Target, a peptidase from Gammaproteobacteria (possibly a single domain of it): MTYCLAACVDDGLVFVSDSRTNAGIDQLGVNSKMHAFTDLPGRFFTLLSAGNLATTQAVVARLRRDIRENAKTSLATLDRIRDAADYVGTINRKIVEKYGIESAEEEFVPSADFVFGGQIGTHPHALFHIYAQGNHISSTSMVPFLQIGEQKYGRPILDRIVQMRSSLETAALCGLVSMDSTMRSNASVGPPIELMMYRASSTAPPIHIVYGEDHPYLRTIRESWAVNIRRAFDELPPISLPEGSVHLVDS

Starting minibinder: MRFKSPEELAVYFYLEQGFLRAEIDYNYRTDKYTVKLTRPNGDVAYAYEQDSDDDDDDEYMDVEIIYER

Predicted structure:
């Protein structure tokens, strides 16, 4: 199981991912789901992956190969971030199709999806969800984040906290709380937890922090959030039962 | 060297020496951090938390830095 999220705020991009993988019923593993492309002059990209591991690895390997081999079309050569998202989507679709054809079973689809974000030159930074079919959607000013994998437990805090005007630091902290909320409810999502922060239109490259197992800061966030959520609940008005609250019994 | 947290250490080495990636590991038995720092070119450095010589250092961590290739 996977949980990855990213935020696109005015000041830049934040990416958060888990590293827990299931290699089978009795096999748990660690594999990074955050793939950065930071050694490209005037460009920054990061890709978060979910789904079939062979498919996601093949997509990333092709993206890196095209850069290394100076392909006509690559993350090193495209002029617009949306065209880069189209290019990543095209590669994803082709690999999903290839691996689907090689499968013995028609119903098996080794699908993958990605959160892809970055900035090219002086053009605006952006964030896209890339689907198995190769199409994509972008984040919006109303919903300035995207999620892949186990998103239902982490969505509520993002909805309440992250706005376009949020600082990178606020978006990053909210992303870590969102990850913690997911880990509490899904044991298949877990450390190492990766955080990347990129300041838009800056010459400074992104910073990438990997939190290992049992990191005290993550434990502090978990404990503080639990205490504060409980306090907030305890301060709600008590439930009142309305007169005639039962309309039809056994109808 | 002395920092308030491994995160502050990570930011310092990012700003001063271009180590973009910091892997922070905590050993609960020793109550000490190890941070692996990596540059885009593959250069690696390690920060190992040490015992402090200062009696009032609850808010700080002392580290030894070892550079490798």
């Amino acid at each position: 199981m996977t949980y990855c999220l990213a935020a696109c705020v005015d000041d830049g991009l934040v990416f958060v991912s888990d590293s827990r993988t299931n290699a089978g019923i009795d096999q748990l593993g660690v594999n990074s789901k955050m793939h950065a492309f930071t050694d490209l002059p005037g460009r920054f990209f990061t890709l978060l992956s979910a789904g079939n591991l062979a498919t996601t690895q093949a997509v990333v390997a092709r993206l890196r190969r095209d850069i290394r081999e100076n392909a006509k079309t690559s993350l090193a050569t495209l002029d617009r971030i949306r065209d880069a998202a189209d290019y990543v989507g095209t590669i994803n679709r082709k690999i999903v199709e290839k691996y689907g054809i090689e499968s013995a079973e028609e119903e098996f689809v080794p699908s993958a999806d990605f959160v892809f974000g970055g900035q090219i030159g002086t053009h605006p930074h952006a964030l896209f969800h890339i689907y198995a079919q190769g199409n994509h959607i972008s984040s919006t000013s109303m919903v300035p984040f995207l999620q892949i994998g186990e998103q239902k437990y982490g969505r509520p805090i993002l909805d309440r906290i992250v706005q376009m005007r949020s600082s990178l630091e606020t978006a990053a902290l909210c992303g870590l709380v969102s990850m913690d909320s997911t880990m509490r409810s899904n044991a298949s999502v877990g450390p190492p937890i990766e955080l990347m922060m990129y300041r838009a239109s800056s010459t400074a490259p992104p910073i990438h922090i990997v939190y290992g197992e049992d990191h005290p800061y993550l434990r502090t966030i978990r404990e503080s959030w639990a205490v504060n959520i409980r306090r907030a609940f305890d301060e709600l008005p008590p439930i009142s039962l309305p007169e005639g609250s039962v309309h039809l019994v056994d109808s | 060297m002395r920092f308030k947290s491994p995160e502050e250490l990570a930011v310092y080495f990012y700003l001063e020496q271009g180590f973009l990636r910091a892997e922070i590991d905590y050993n609960y038995r020793t109550d000490k951090y190890t941070v692996k720092l990596t540059r885009p070119n593959g250069d690696v450095a390690y920060a190992y938390e040490q015992d402090s010589d200062d009696d009032d250092d609850d808010e700080y961590m002392d580290v030894e830095i070892i550079y490798e290739r």

The site centres on a target strand, I207 to Y211, with P205 and P206 before it and H215 and P216 after it. The binder lays its second strand alongside, and L20, A22 and I24 make backbone hydrogen bonds to target H208, V210 and G212. Its first helix adds E7 and Y14, while Y26 and Y33 rest on target P216. Residues with three-digit numbers always belong to the target.

All structures and binding outcomes here are computational predictions, presumably reasonable guesses but not measured results. Each round is compared with the parent sequence, meaning the best design so far.

Round 1 changes P to D at position 6, A to T at 22 and E to D at 23. P6 grazes H215, A22 pairs with the backbone of H208 and V210, and E23 lies against V210. The variant's engagement with the target likely fades sharply. No reliable binding pose emerges, and the loss cannot be pinned on any one mutation.

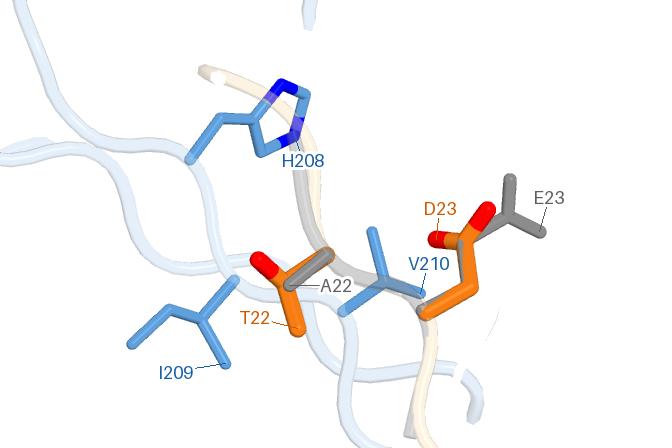
A to T at 22 and E to D at 23, overlaid on the parent's pose near target H208, I209 and V210, with old side chains gray, new ones orange and target residues blue. Throughout, dashed lines are the polar contacts of just the one model drawn; some don't hold up in repeat predictions, and the text doesn't count them.

Round 2 changes A to L at position 10, a helix residue that just brushes I207. I'd call this a heavy loser for predicted binding. The model cannot place the variant with confidence. A likely reason is that the helix sits close to the target strand here, leaving too little room for leucine.

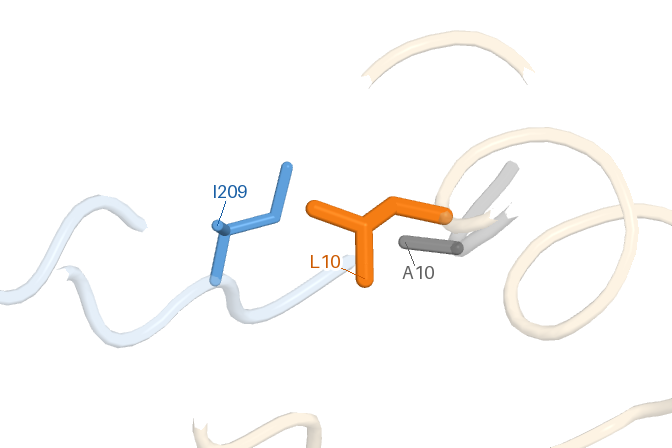
A to L at 10, overlaid on the parent's pose beside target I209.

Round 3 changes E to N at position 7, Y to L at 14 and Y to V at 33. E7 leans on Y211 and hydrogen-bonds to H215. Y14 covers P205, P206 and I207 and hydrogen-bonds to the P205 backbone, while Y33 sits on P216. Bottom line on this trio: much poorer predicted binding. No dependable pose remains. All three side chains shrink and both rings vanish, which may strip away too much contact at once.

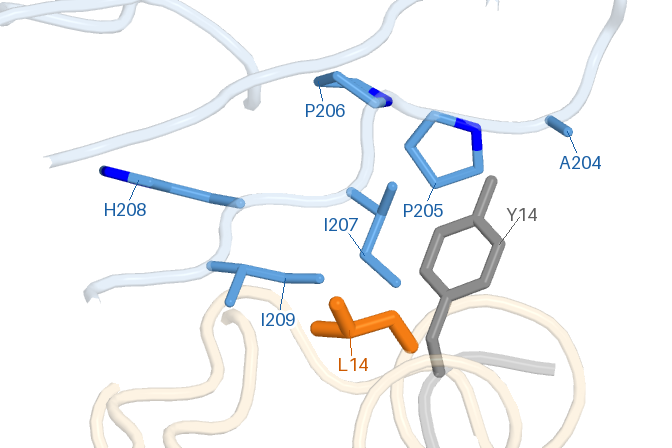
Y to L at 14, overlaid on the parent's pose near target A204 through I209.

Round 4 changes D to E at both position 31, in the third strand, and position 53, in a loop. Neither aspartate has a lasting target contact. Checked in silico, the pair looks like an upgrade, and it becomes the parent sequence. The glutamates also stay off the target, but binder Y28 now packs on D214 and hydrogen-bonds to its backbone. The benefit may be indirect, through a shift in the loop carrying Y28.

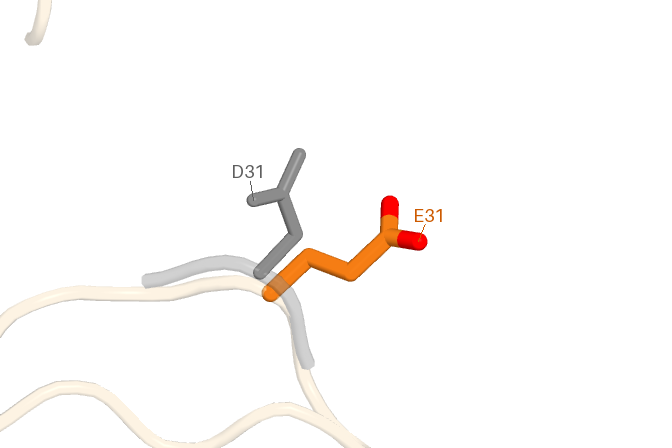
D to E at 31, with no target residue near enough to draw.

Round 5 changes Q to E at position 17, a helix residue with no steady hold on the target. The variant's engagement with the target likely intensifies, and the mutation is carried forward. E17 adds a negative charge but makes no regular contact either, so the contacts do not explain the gain.

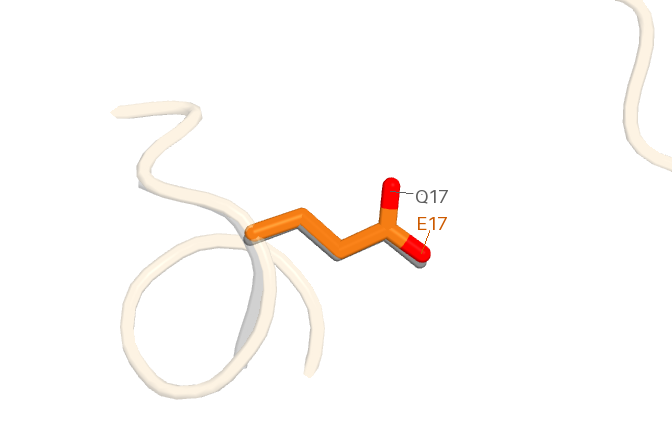
Q to E at 17, with no target residue near enough to draw.

Round 6 changes V to I at position 11, R to H at 21 and Y to P at 33. V11 skims I207, R21 lies on H208 and Y33 on P216. I'd call this set a major loser for predicted binding. It yields no trustworthy pose. Proline lacks the backbone NH used in strand pairing and could disturb the binder's third strand, though the other mutations may share the blame.

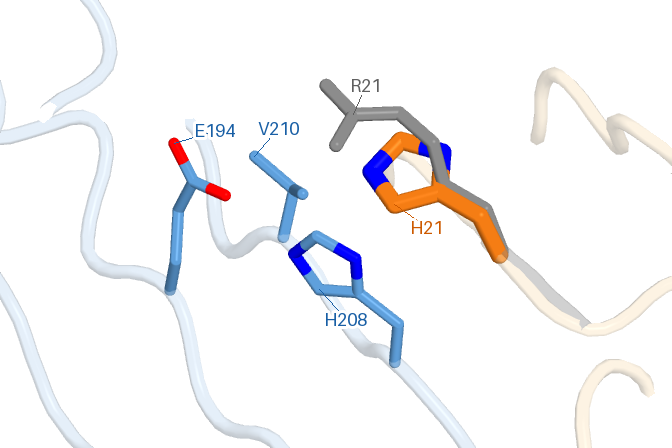
R to H at 21, overlaid on the parent's pose near target E194, H208 and V210.

Round 7 changes L to P at position 20, E to D at 23 and P to L at 40. L20 touches P205 and bonds to the H208 backbone, E23 rests on V210, and P40 has no steady contact. Bottom line on these three: improved predicted binding, and all enter the parent sequence.

P20 and D23 keep their predecessors' contacts, and L40 now packs on P205. Elsewhere, E7 reaches Y217 and Y28 reaches R219. Leucine against a proline ring is a reasonable hydrophobic gain, and P20 may stiffen the loop entering the strand, but neither is tested alone. D23 also appeared in round 1, so it is evidently tolerable in some company.

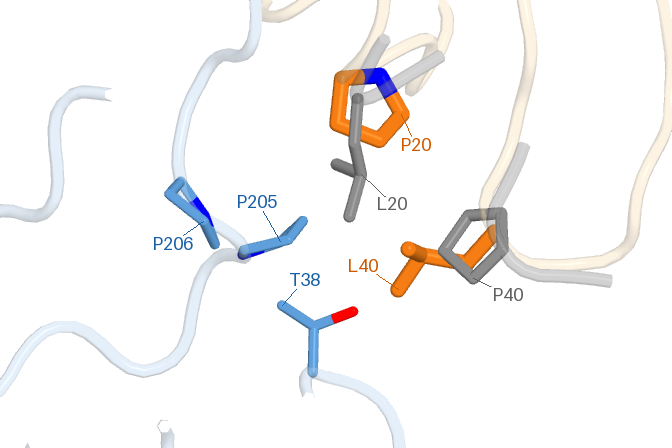
L to P at 20 and P to L at 40, near target T38, P205 and P206.

Round 8 changes P to L at position 20, A to G at 22 and L to A at 40. P20 and L40 both touch P205, and P20 and A22 take part in the backbone pairing. Checked in silico, this looks like a steep downgrade. The pairing survives and V11 settles on I207, but A40 falls short of P205 and Y28 no longer packs on R219. The lost packing may matter, as may glycine's tendency to loosen a strand.

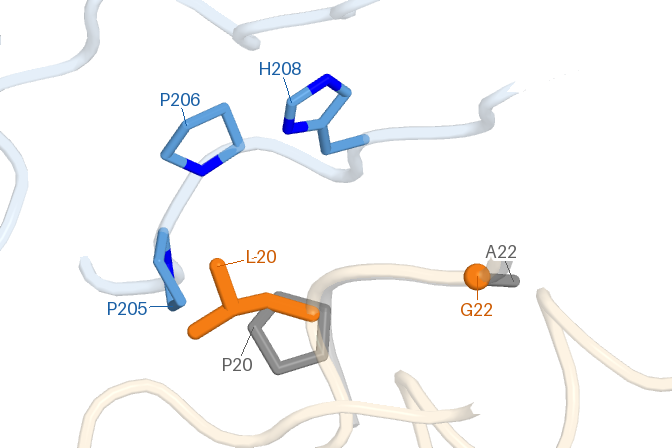
P to L at 20 and A to G at 22, near target P205, P206 and H208.

Round 9 changes P to T at position 20, R to S at 21 and D to E at 25. P20 meets P205 and the H208 backbone, R21 lies on H208, and D25 grazes G212. The variant's engagement with the target likely drops a long way. The model finds no convincing pose. Serine is probably too short to cover H208 as arginine does, although that effect is not isolated.

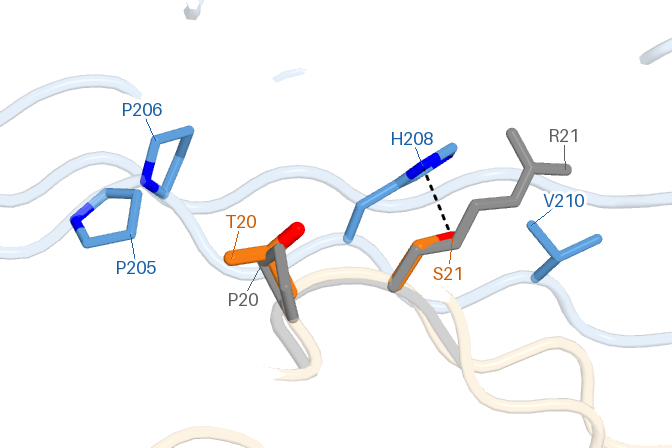
P to T at 20 and R to S at 21, near target P205, P206, H208 and V210.

Round 10 changes P to S at position 20, D to L at 25 and Y to V at 33. These residues touch P205, G212 (faintly) and P216, respectively, and P20 also bonds to H208. I'd call the combination a big loser for predicted binding.

S20 keeps proline's contacts, but L25 and V33 hold nothing steadily. E7 trades its hydrogen bond to H215 for one to Y211, A10 gains I209, and I24 gains Y211. Y28 loses its bond to D214 and its packing on R219. This suggests that the binder shifts, perhaps because valine cannot replace a ring on P216.

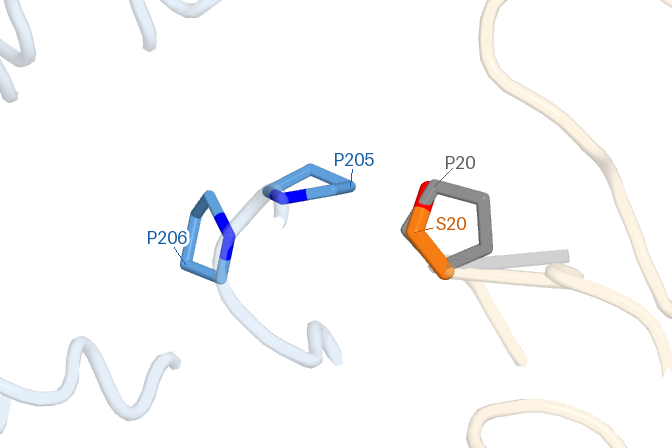
P to S at 20, near target P205 and P206.

Round 11 changes R to F at position 21, where arginine lies across H208. Bottom line on this mutation: poorer predicted binding. F21 touches both H208 and V210, but Y14 stops packing on P205. Extra hydrophobic contact does not pay off here, possibly because a long, flexible, positive side chain suits the spot better than a rigid ring.

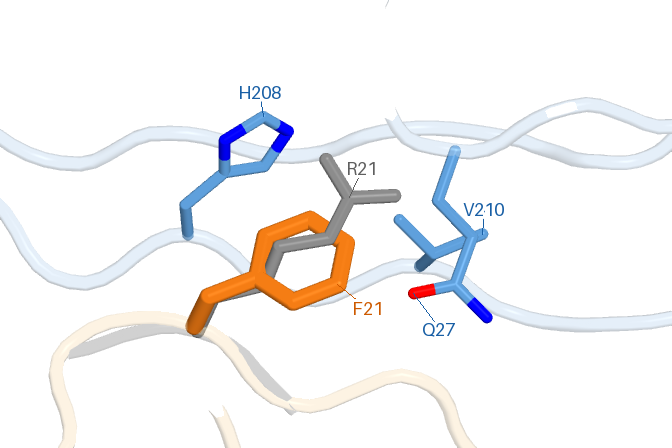
R to F at 21, near target Q27, H208 and V210.

Round 12 changes R to E at position 21 and L to I at 40, which rest on H208 and P205, respectively. Checked in silico, the pair looks like a downgrade. E21 still meets H208, and I40 keeps P205 while adding target T38 and D39. The contacts do not account for the loss; reversing the charge at 21 is one possible cause.

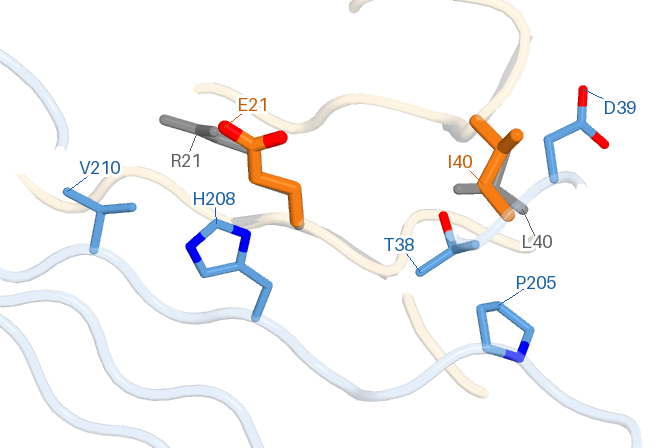
L to I at 40 and R to E at 21, near target T38, D39, P205, H208 and V210.

Round 13 changes Y to H at position 28. This loop tyrosine packs on D214 and R219 and hydrogen-bonds to both. The variant's engagement with the target likely remains steady, and the parent sequence stays. H28 makes no lasting contact, so the tyrosine's interactions seem dispensable. That also weakens Y28 as an explanation for earlier gains and losses.

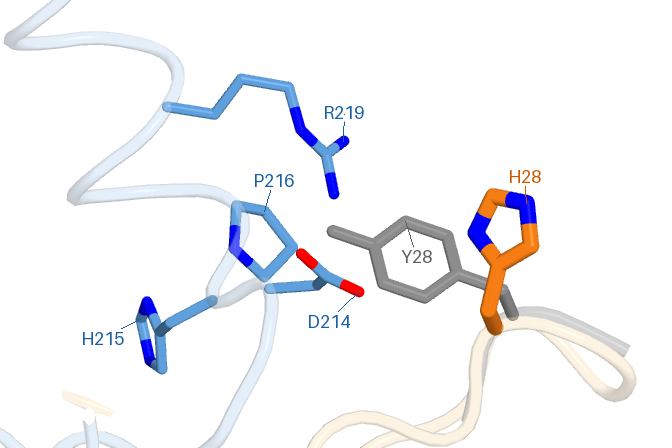
Y to H at 28, near target D214, H215, P216 and R219.

Round 14 changes R to Y at position 21, I to A at 24 and L to I at 40. R21 touches H208 and L40 touches P205, while I24 packs on I209 and H215 and pairs with the backbone of V210 and G212. I'd call this a severe loser for predicted binding. No credible pose is found. Alanine probably leaves a hollow where isoleucine sat, though the other mutations could contribute.

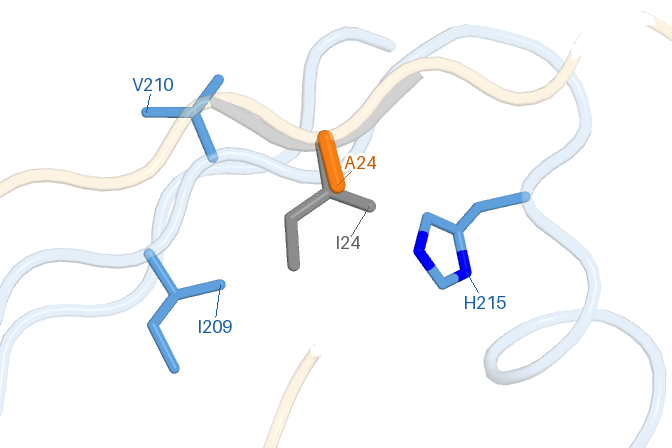
I to A at 24, overlaid on the parent's pose near target I209, V210 and H215.

Round 15 changes P to V at position 20, where proline touches P205 and bonds to the H208 backbone. Bottom line on this mutation: predicted binding is about the same, so the parent sequence stands. V20 preserves both interactions, although Y14 eases off P205 and I24 off I209. Proline's rigidity is apparently not essential, and another compact hydrophobic residue will do.

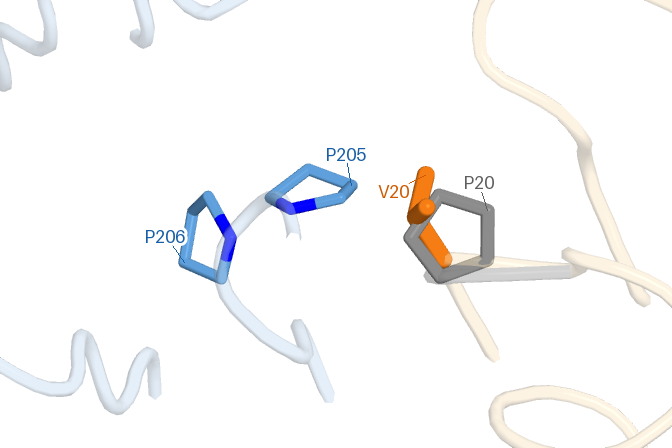
P to V at 20, near target P205 and P206.

Round 16 changes Y to F at position 14, D to H at 25 and Y to D at 28. Y14 covers P205 to I207 and bonds to the P205 backbone, D25 brushes G212, and Y28 engages D214 and R219. Checked in silico, this looks like a large downgrade.

F14 keeps the packing but has no hydroxyl for the hydrogen bond, and H25 makes no steady contact. D28 forms a salt bridge with R219 but sits close to the likewise negative D214. The missing bond and the repulsion are both plausible costs.

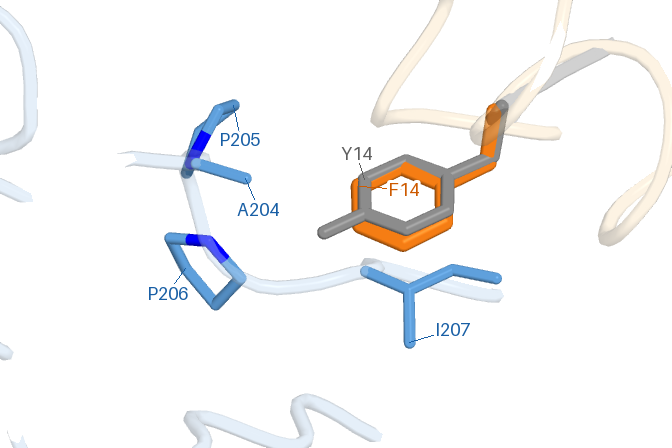
Y to F at 14, near target A204, P205, P206 and I207.

Round 17 changes A to G at position 10 and R to Q at 21. A10 lightly touches I207, and R21 lies on H208. The variant's engagement with the target likely weakens greatly. Its pose cannot be predicted with confidence. Glycine may destabilize the helix and glutamine removes the positive charge, but their effects cannot be separated.

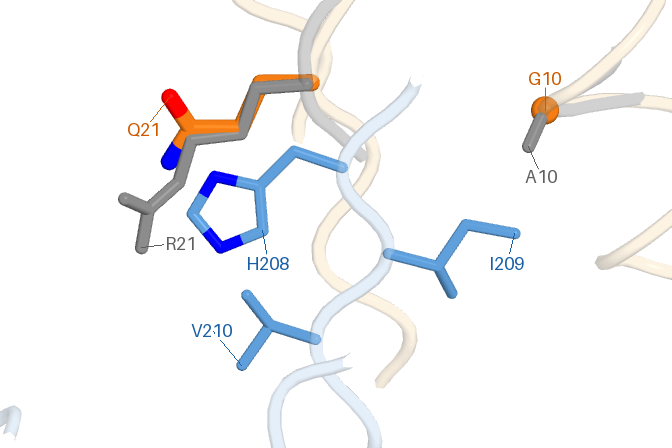
R to Q at 21 and A to G at 10, overlaid on the parent's pose near target H208, I209 and V210.

Round 18 changes E to D at position 7, D to A at 25 and Y to H at 28. E7 packs on Y211 and Y217 and bonds to H215, D25 skims G212, and Y28 holds D214 and R219. I'd call this a loser for predicted binding. D7 only grazes I209, Y211 and Y217, A25 has no steady contact, and H28 just brushes D214. Since H28 alone is neutral, the shorter reach of D7 is a likely cause, though A25 is not ruled out.

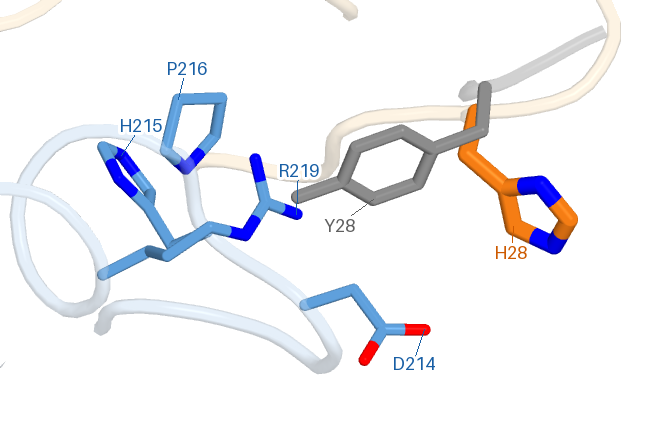
Y to H at 28, near target D214, H215, P216 and R219.

The best design is the one from round 7, predicted to bind far better than the start and with a confidently modelled interface. It carries Q to E at 17, L to P at 20, E to D at 23, D to E at 31 and 53, and P to L at 40.

Final sequence: MRFKSPEELAVYFYLEEGFPRADIDYNYRTEKYTVKLTRLNGDVAYAYEQDSEDDDDDEYMDVEIIYER

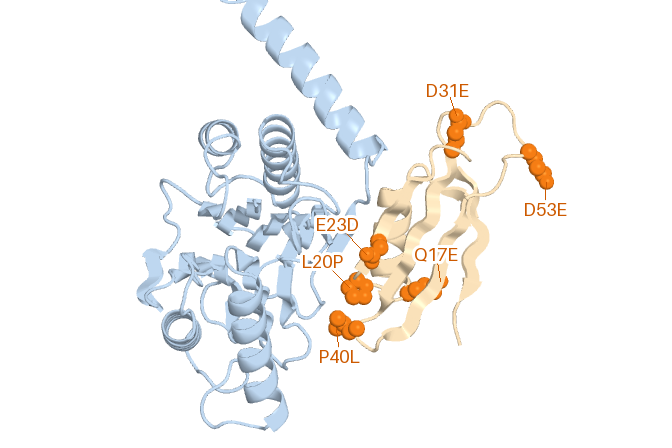
The whole final complex, with the target pale blue, the binder pale orange and side chains that differ from the start as orange spheres.

For this target, the predictions favor a binder strand whose backbone pairs with H208, V210 and G212 through positions 20, 22 and 24. Proline or valine suits position 20, and arginine is preferred at 21, where every variant with a replacement fares worse. Position 10 appears to need a small residue, with alanine the best seen.

Other preferences rest on combined mutations and are less certain. They are alanine at 22, isoleucine at 24 against I209 and H215, and glutamate at 7 to reach Y211, H215 and Y217. The target's prolines seem to want cover, from tyrosine at 14 and leucine at 40 on P205, and from aromatic rings at 26 (never varied) and 33 on P216. Glutamate is favored at 17 and at the pair 31 and 53, despite making no steady contact, while position 28 accepts tyrosine or histidine.

The predictions argue against bulk at position 10 and a ring at 21. More tentatively, they discourage glycine in the contacting helix or strand, shorter side chains at 7, 14, 24 and 33, and an acidic residue beside D214.